Designing a helical minibinder against a MarR family transcriptional regulator

Target, a MarR family transcriptional regulator (the sequence may be one domain of it): MKSQDVGLMLKLICLQKQESRLKNQRNSFALASNIWWDWEAAEDLYTPTTNLLTPDTSVDDWLVERYSVRALAAETGISKSQVSLSLQDMISVGLVKRDRKLGVPRTNVKALFELIIYGLRYIFPTRSGELTRGIATSIGAPVLQGKLMGAGDVIPVWPDAKGNTKGQSVEPLFKTATYAVRRDPEMYALLALIDAVRIGQPRERNLASGMLMKQMEVTQ
Starting binder, a 65-residue minibinder: NEEIEEKEREIRALRRELRRIAREIERLRENGENPKAAKKLFFRYFGKHIQAKNELEFLEMQAAQ

Every structure, contact and outcome in these notes was computed by a model; none of it is an experimental finding, and whether any of these designs really binds is unknown.

The site on the target combines several kinds of surface. One helix supplies K110, A111, E114, L115, Y118 and G119, and the chain continues through R121, Y122 and I123 to P125. Beside it lie S92, V93, G94 and L95, with M1 from the start of the chain close by. The surface is therefore largely greasy, with aromatic rings at Y118 and Y122, one acidic residue at E114 and a basic one at K110.

The binder met this site with two helices. On helix 1, A22, I25 and E26 packed against the target's Y122, while R29 hydrogen-bonded to the backbone of Y122 and touched P125. On helix 2, F42, F43, F46 and I50 formed a greasy row over target residues that included L95, A111, L115 and I123. Around that row sat three polar residues: K39, near the target's I123, and H49 and K53, both near its E114. Each round below changed one or more binder residues in the best design so far, called the working design.

The first round combined three mutations: R15->W on helix 1, with F43->I and I50->V on helix 2. In the starting design, R15 made only marginal contact with the target's E114, F43 packed on M1 and I123, and I50 packed on V93, G94, L95 and A111. The triple mutant was predicted to be beneficial, and it became the working design. W15 now packed on the target's Y118, I43 kept I123 but not M1, and V50 kept G94 and A111. F42 lost its contact with L115. The new aromatic contact between W15 and Y118 may have helped, but the three changes came together, so none can be given the credit.

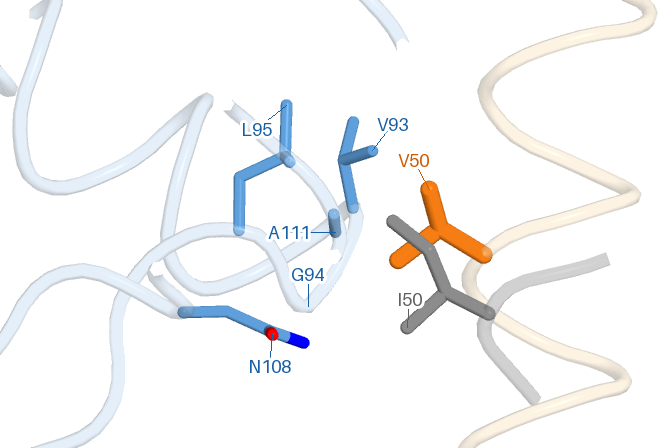
Close-up of I50->V in the binder, with the old side chain gray, the new one orange, and the target's V93, G94, L95, N108 and A111 blue. In every panel, a dashed line is a polar contact in that particular model; the text goes by what most predictions agree on, which may be fewer bonds.

The next round tested I25->N + F46->W + V50->F. In the working design, I25 packed on the target's Y122, F46 on L95, E114 and L115, and V50 on G94 and A111. Predicted affinity fell drastically, and the working design was kept. The model could no longer place this variant on the target with any certainty, so there are no new contacts to interpret. One mutation put a polar side chain where a greasy one had been and two brought in larger rings, but the round cannot say which did the damage.

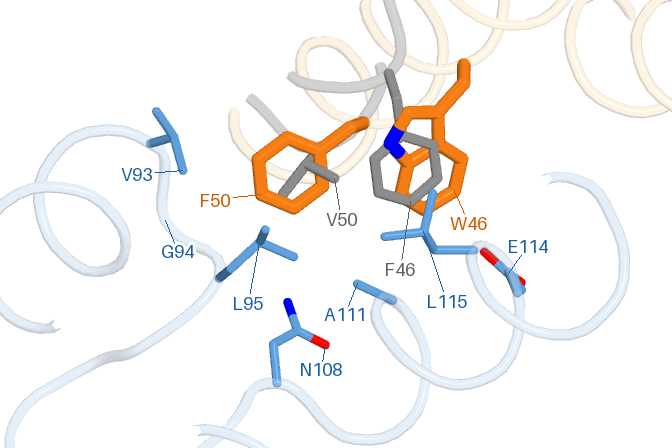
Close-up of V50->F and F46->W in the binder, with the target's V93, G94, L95, N108, A111, E114 and L115.

Position 50 was then changed alone, V50->D. The valine was packing on the target's G94 and A111. This single mutation was computed to be strongly unfavorable, and the working design stayed as it was. Again the binder had no reliable placement. A likely reason is charge: aspartate brings a negative group to a spot where a small greasy side chain had been resting on a largely nonpolar surface.

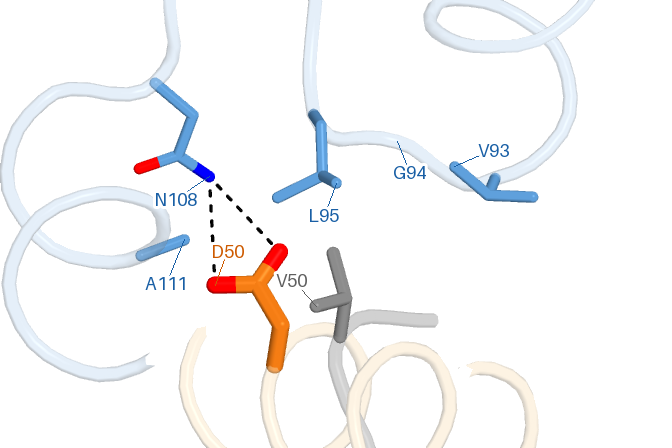
Close-up of V50->D in the binder, with the target's V93, G94, L95, N108 and A111.

The following round joined E26->L + R29->L + H49->R. E26 packed on the target's Y122, R29 hydrogen-bonded to the backbone of Y122 and packed on P125, and H49 only grazed E114. The triple mutant ranked far lower than the working design, which was retained. The model did show contacts here: L26 still packed on Y122, L29 had no lasting contact with the target, and R49 formed a salt bridge with E114. V50 lost its contact with A111. So a new salt bridge did not rescue the design, and the round does not show which mutation was responsible for the fall.

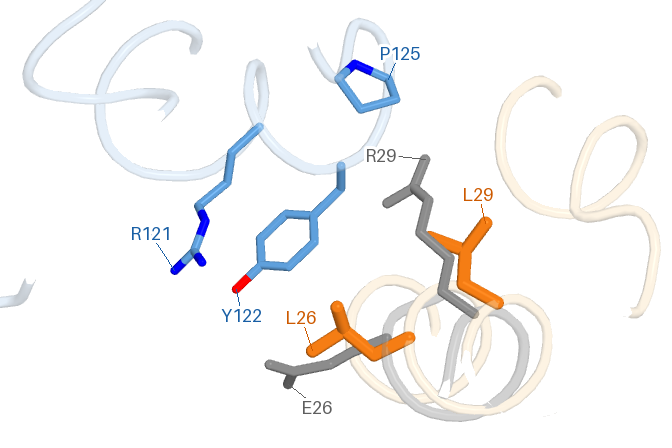
Close-up of R29->L and E26->L in the binder, with the target's R121, Y122 and P125.

Another triple followed: A22->Y + K39->M + K53->N. A22 packed on the target's Y122, K39 packed on I123, and K53 made a salt bridge with E114. Predicted affinity was much lower, and the working design was carried forward unchanged. No dependable pose emerged. The set removed two positive charges and placed a bulky ring where alanine had been, and any of these could have contributed; the three effects cannot be separated here.

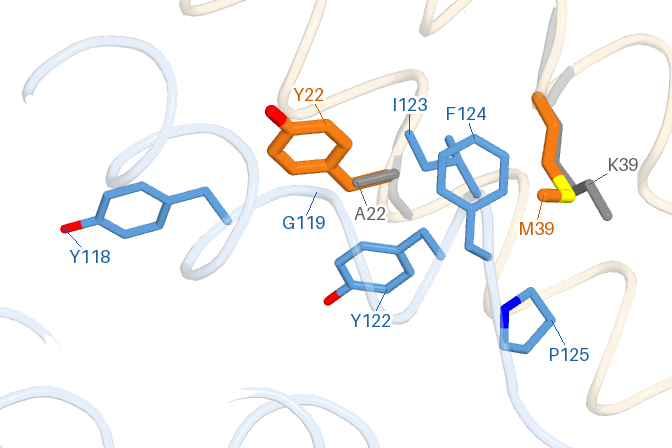
Close-up of K39->M and A22->Y, with the variant laid onto the earlier design's pose and the target's Y118, G119, Y122, I123, F124 and P125 drawn.

Attention moved to F46 alone, with F46->L. The phenylalanine packed on the target's L95, E114 and L115. Leucine is also greasy, so this is a fairly gentle exchange on paper. Even so, the mutation was predicted to be severely deleterious, and F46 stayed in the working design. The model lost its confident view of how the binder sits. Since leucine keeps the greasy character, the missing piece is probably the aromatic ring, with its broad, flat surface.

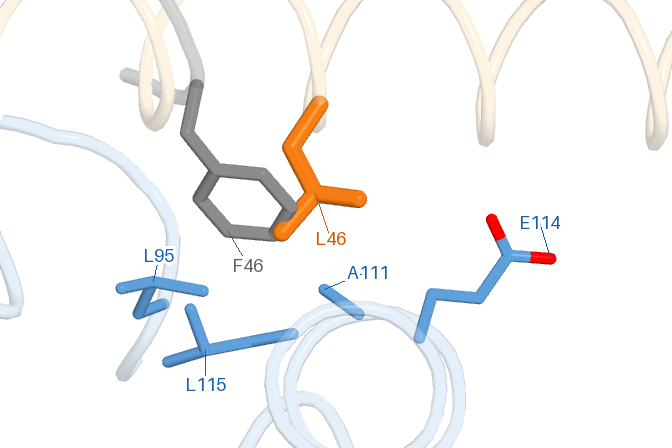
Close-up of F46->L in the binder, with the target's L95, A111, E114 and L115.

The next mutation, V50->I, put back the residue of the starting design at position 50. V50 packed on the target's G94 and A111. The isoleucine variant ranked lower than the working design, a plain loss but not a collapse, so V50 was kept. I50 touched G94, L95 and A111, one more residue than valine had, while F46 lost its contact with L95. The larger side chain may have gained its contact at its neighbor's expense. This round also informs the first one: with the other two mutations in place, valine at position 50 was the better choice by prediction.

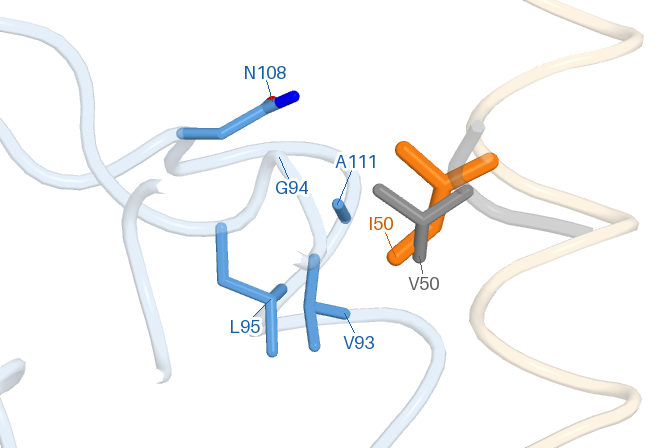
Close-up of V50->I in the binder, with the target's V93, G94, L95, N108 and A111.

Position 46 came up again, now as F46->V. The residue being replaced was the same phenylalanine, in contact with the target's L95, E114 and L115. Predicted affinity dropped by a large margin, and the working design did not change. No trustworthy pose was left to examine. Valine is greasy but much smaller than phenylalanine, so it probably fills too little of the space the ring occupied.

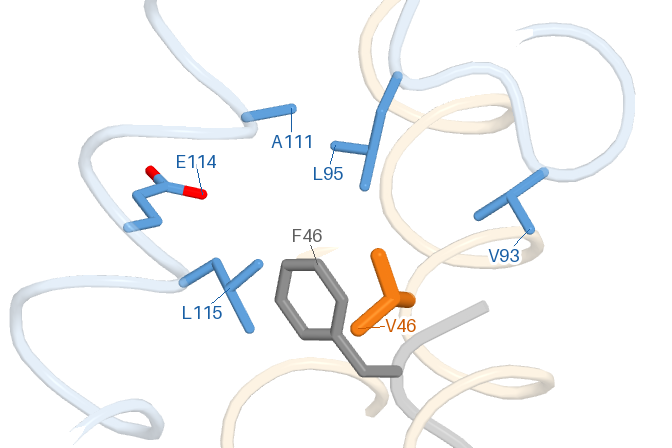
Close-up of F46->V in the binder, with the target's V93, L95, A111, E114 and L115.

K39->L then tested position 39 by itself. K39 packed on the target's I123, itself a greasy residue, so a leucine might seem a natural partner. The mutation was computed to be highly unfavorable, and K39 remained. The variant had no well-defined placement on the target. Leucine cannot offer the polar end that lysine has, and this spot probably needs one.

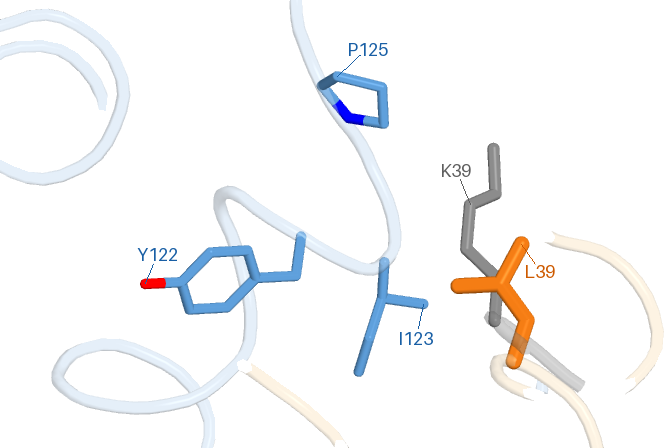
Close-up of K39->L in the binder, with the target's Y122, I123 and P125.

F46->A cut the same phenylalanine back to a single methyl group, giving up most of the surface that had packed on the target's L95, E114 and L115. The variant ranked far below the working design, which was kept. Its position on the target could not be modelled with confidence. The loss of greasy bulk is the likely reason.

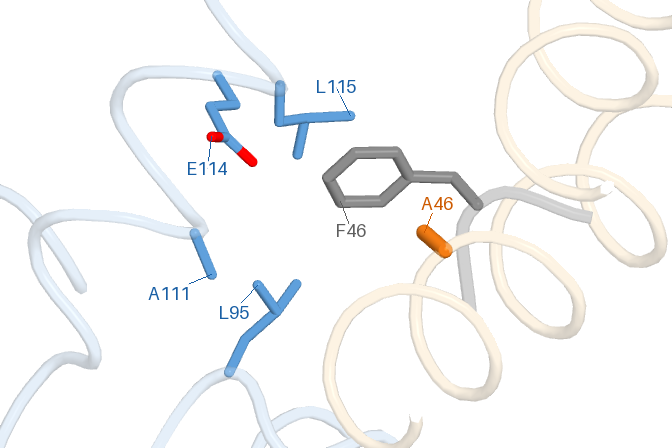
Close-up of F46->A in the binder, with the target's L95, A111, E114 and L115.

K53->Y replaced the lysine that formed a salt bridge with the target's E114. Tyrosine is large and has a polar hydroxyl group, but no positive charge. It was predicted to be very deleterious, and K53 stayed. The model offered no firm pose for the variant. Losing the charge opposite E114 is the simplest explanation.

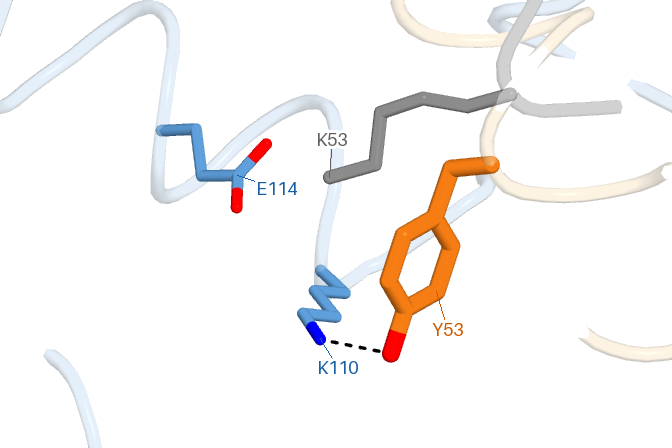
Close-up of K53->Y in the binder, with the target's K110 and E114.

F46->G removed the side chain at position 46 entirely, and with it the means of packing on the target's L95, E114 and L115. Predicted affinity fell steeply, and the working design was retained. Here too the binding pose was lost. Glycine offers no greasy surface and also tends to loosen a helix, so either effect may have played a part.

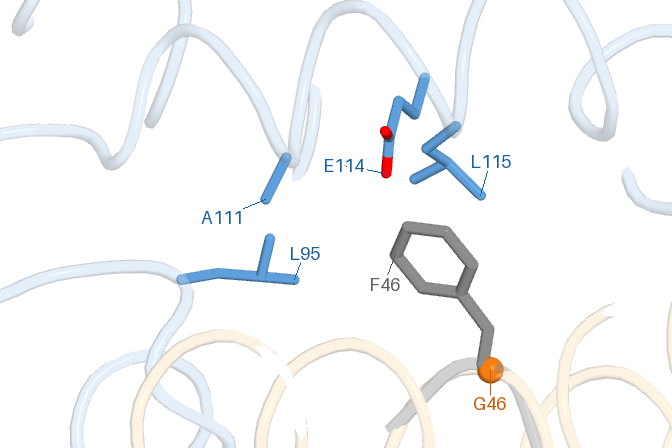
Close-up of F46->G, with the variant laid onto the earlier design's pose and the target's L95, A111, E114 and L115 drawn.

On helix 1, R29->S was tried alone. R29 hydrogen-bonded to the backbone of the target's Y122 and packed on P125. The mutation was predicted to be neutral, and with nothing gained the working design was left as it was. S29 had no lasting contact with the target, so the contacts of R29 seem to have added little overall. This makes their loss a less likely cause of the earlier fall of E26->L + R29->L + H49->R, although leucine at 29 was never tested alone.

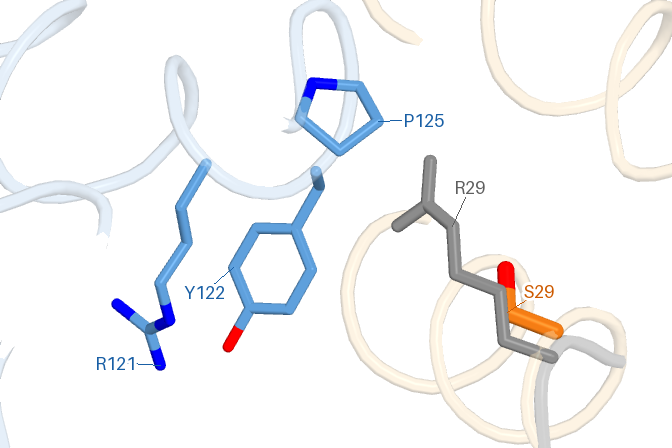
Close-up of R29->S in the binder, with the target's R121, Y122 and P125.

H49->L replaced a histidine that only brushed the target's E114. Predicted affinity rose, and the leucine variant became the working design. Yet L49 itself made no steady contact with the target. Elsewhere W15 gained a contact with E114, while F46 lost L95 and V50 lost A111. The contacts do not clearly explain the gain.

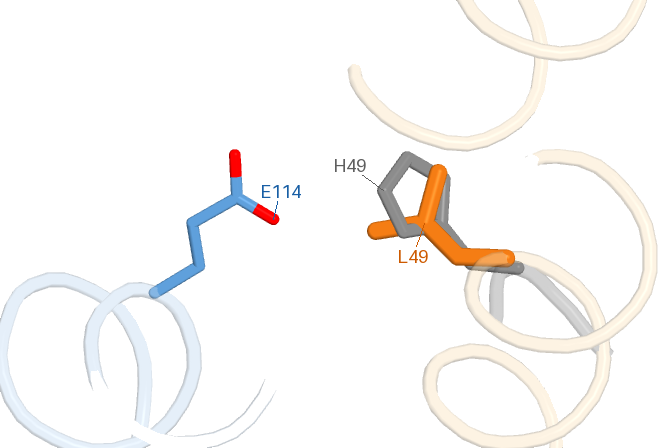
Close-up of H49->L in the binder, with the target's E114.

K53->T returned to the lysine paired with the target's E114. In the new working design K53 still made that salt bridge, although it also sat near K110, a like charge. Removing the lysine would relieve that repulsion but give up the attraction. The mutation was computed to be strongly unfavorable, and K53 was kept. The variant had no reliable pose. The attraction to E114 probably outweighs the repulsion from K110.

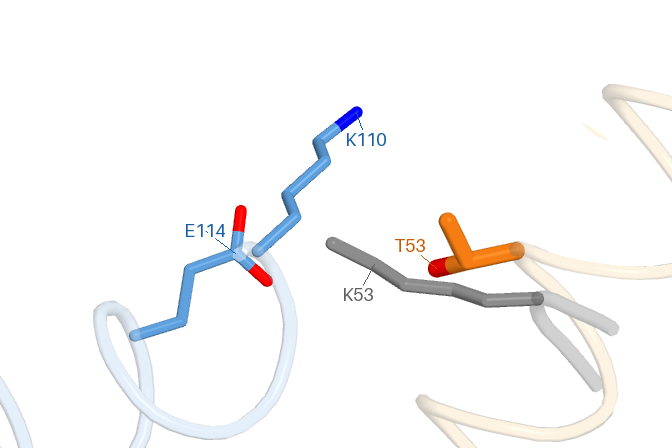
Close-up of K53->T in the binder, with the target's K110 and E114.

K39->Q exchanged the lysine packed on the target's I123 for a side chain that is polar but uncharged. This variant ranked higher than the working design and took its place. Q39 still packed on I123 and now hydrogen-bonded to the backbone of Y122. That added hydrogen bond is a plausible reason for the gain, and it fits the earlier failure of leucine here.

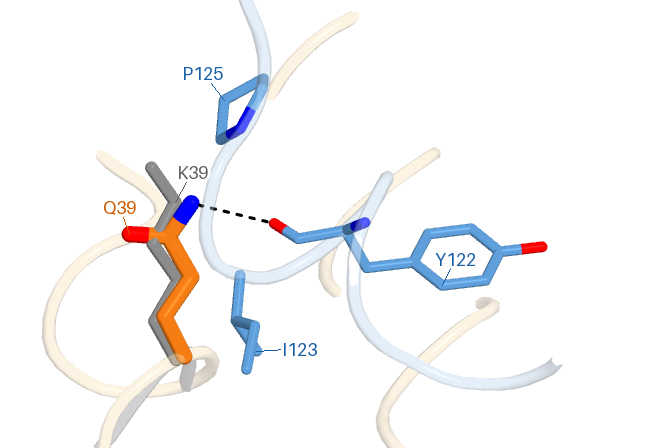
Close-up of K39->Q in the binder, with the target's Y122, I123 and P125.

That was the last round, and its product is the best design overall. It carries R15->W, K39->Q, F43->I, H49->L and I50->V, and its predicted affinity is far higher than that of the starting design.

Final binder: NEEIEEKEREIRALWRELRRIAREIERLRENGENPKAAQKLFIRYFGKLVQAKNELEFLEMQAAQ

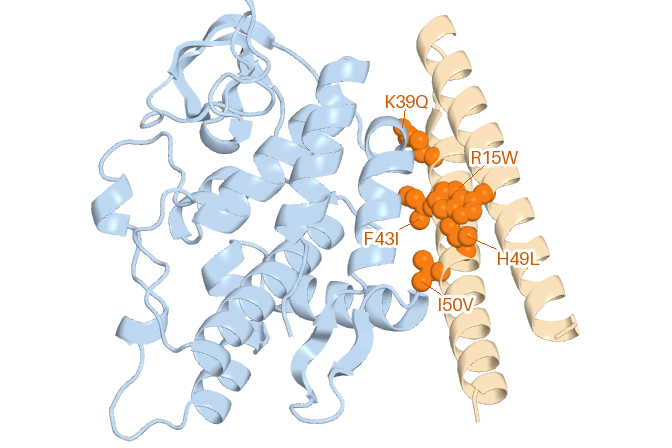
The whole final complex, with the target pale blue, the binder pale orange, and the side chains that differ from the start shown as orange spheres.

What, then, does this target want from a binder? The predictions favor a greasy row on helix 2 with a phenylalanine at its center. F46, against the target's E114 and L115, is the clearest case: leucine, valine, alanine and glycine each failed badly there, and tryptophan failed in company with other mutations. Position 50, beside G94 and L95, favors a small greasy side chain. Valine ranked above isoleucine, aspartate was far worse, and phenylalanine was tried only in a combination that failed.

Position 53 calls for a positive charge facing the target's E114. Tyrosine and threonine each failed alone, and asparagine failed within a triple. Position 39 favors a side chain that can lie on I123 and still end in a polar group: glutamine ranked above lysine, leucine was far worse, and methionine was in a triple that failed.

Other positions leave more doubt. W15 packs on Y118 and E114 in the final design, but it was never tested apart from F43->I and I50->V. Leucine at 49 is favored for reasons the contacts do not show, and position 29 tolerates serine. The things to avoid are a negative charge at 50, a shrunken side chain at 46, the loss of positive charge at 53 and a purely greasy side chain at 39.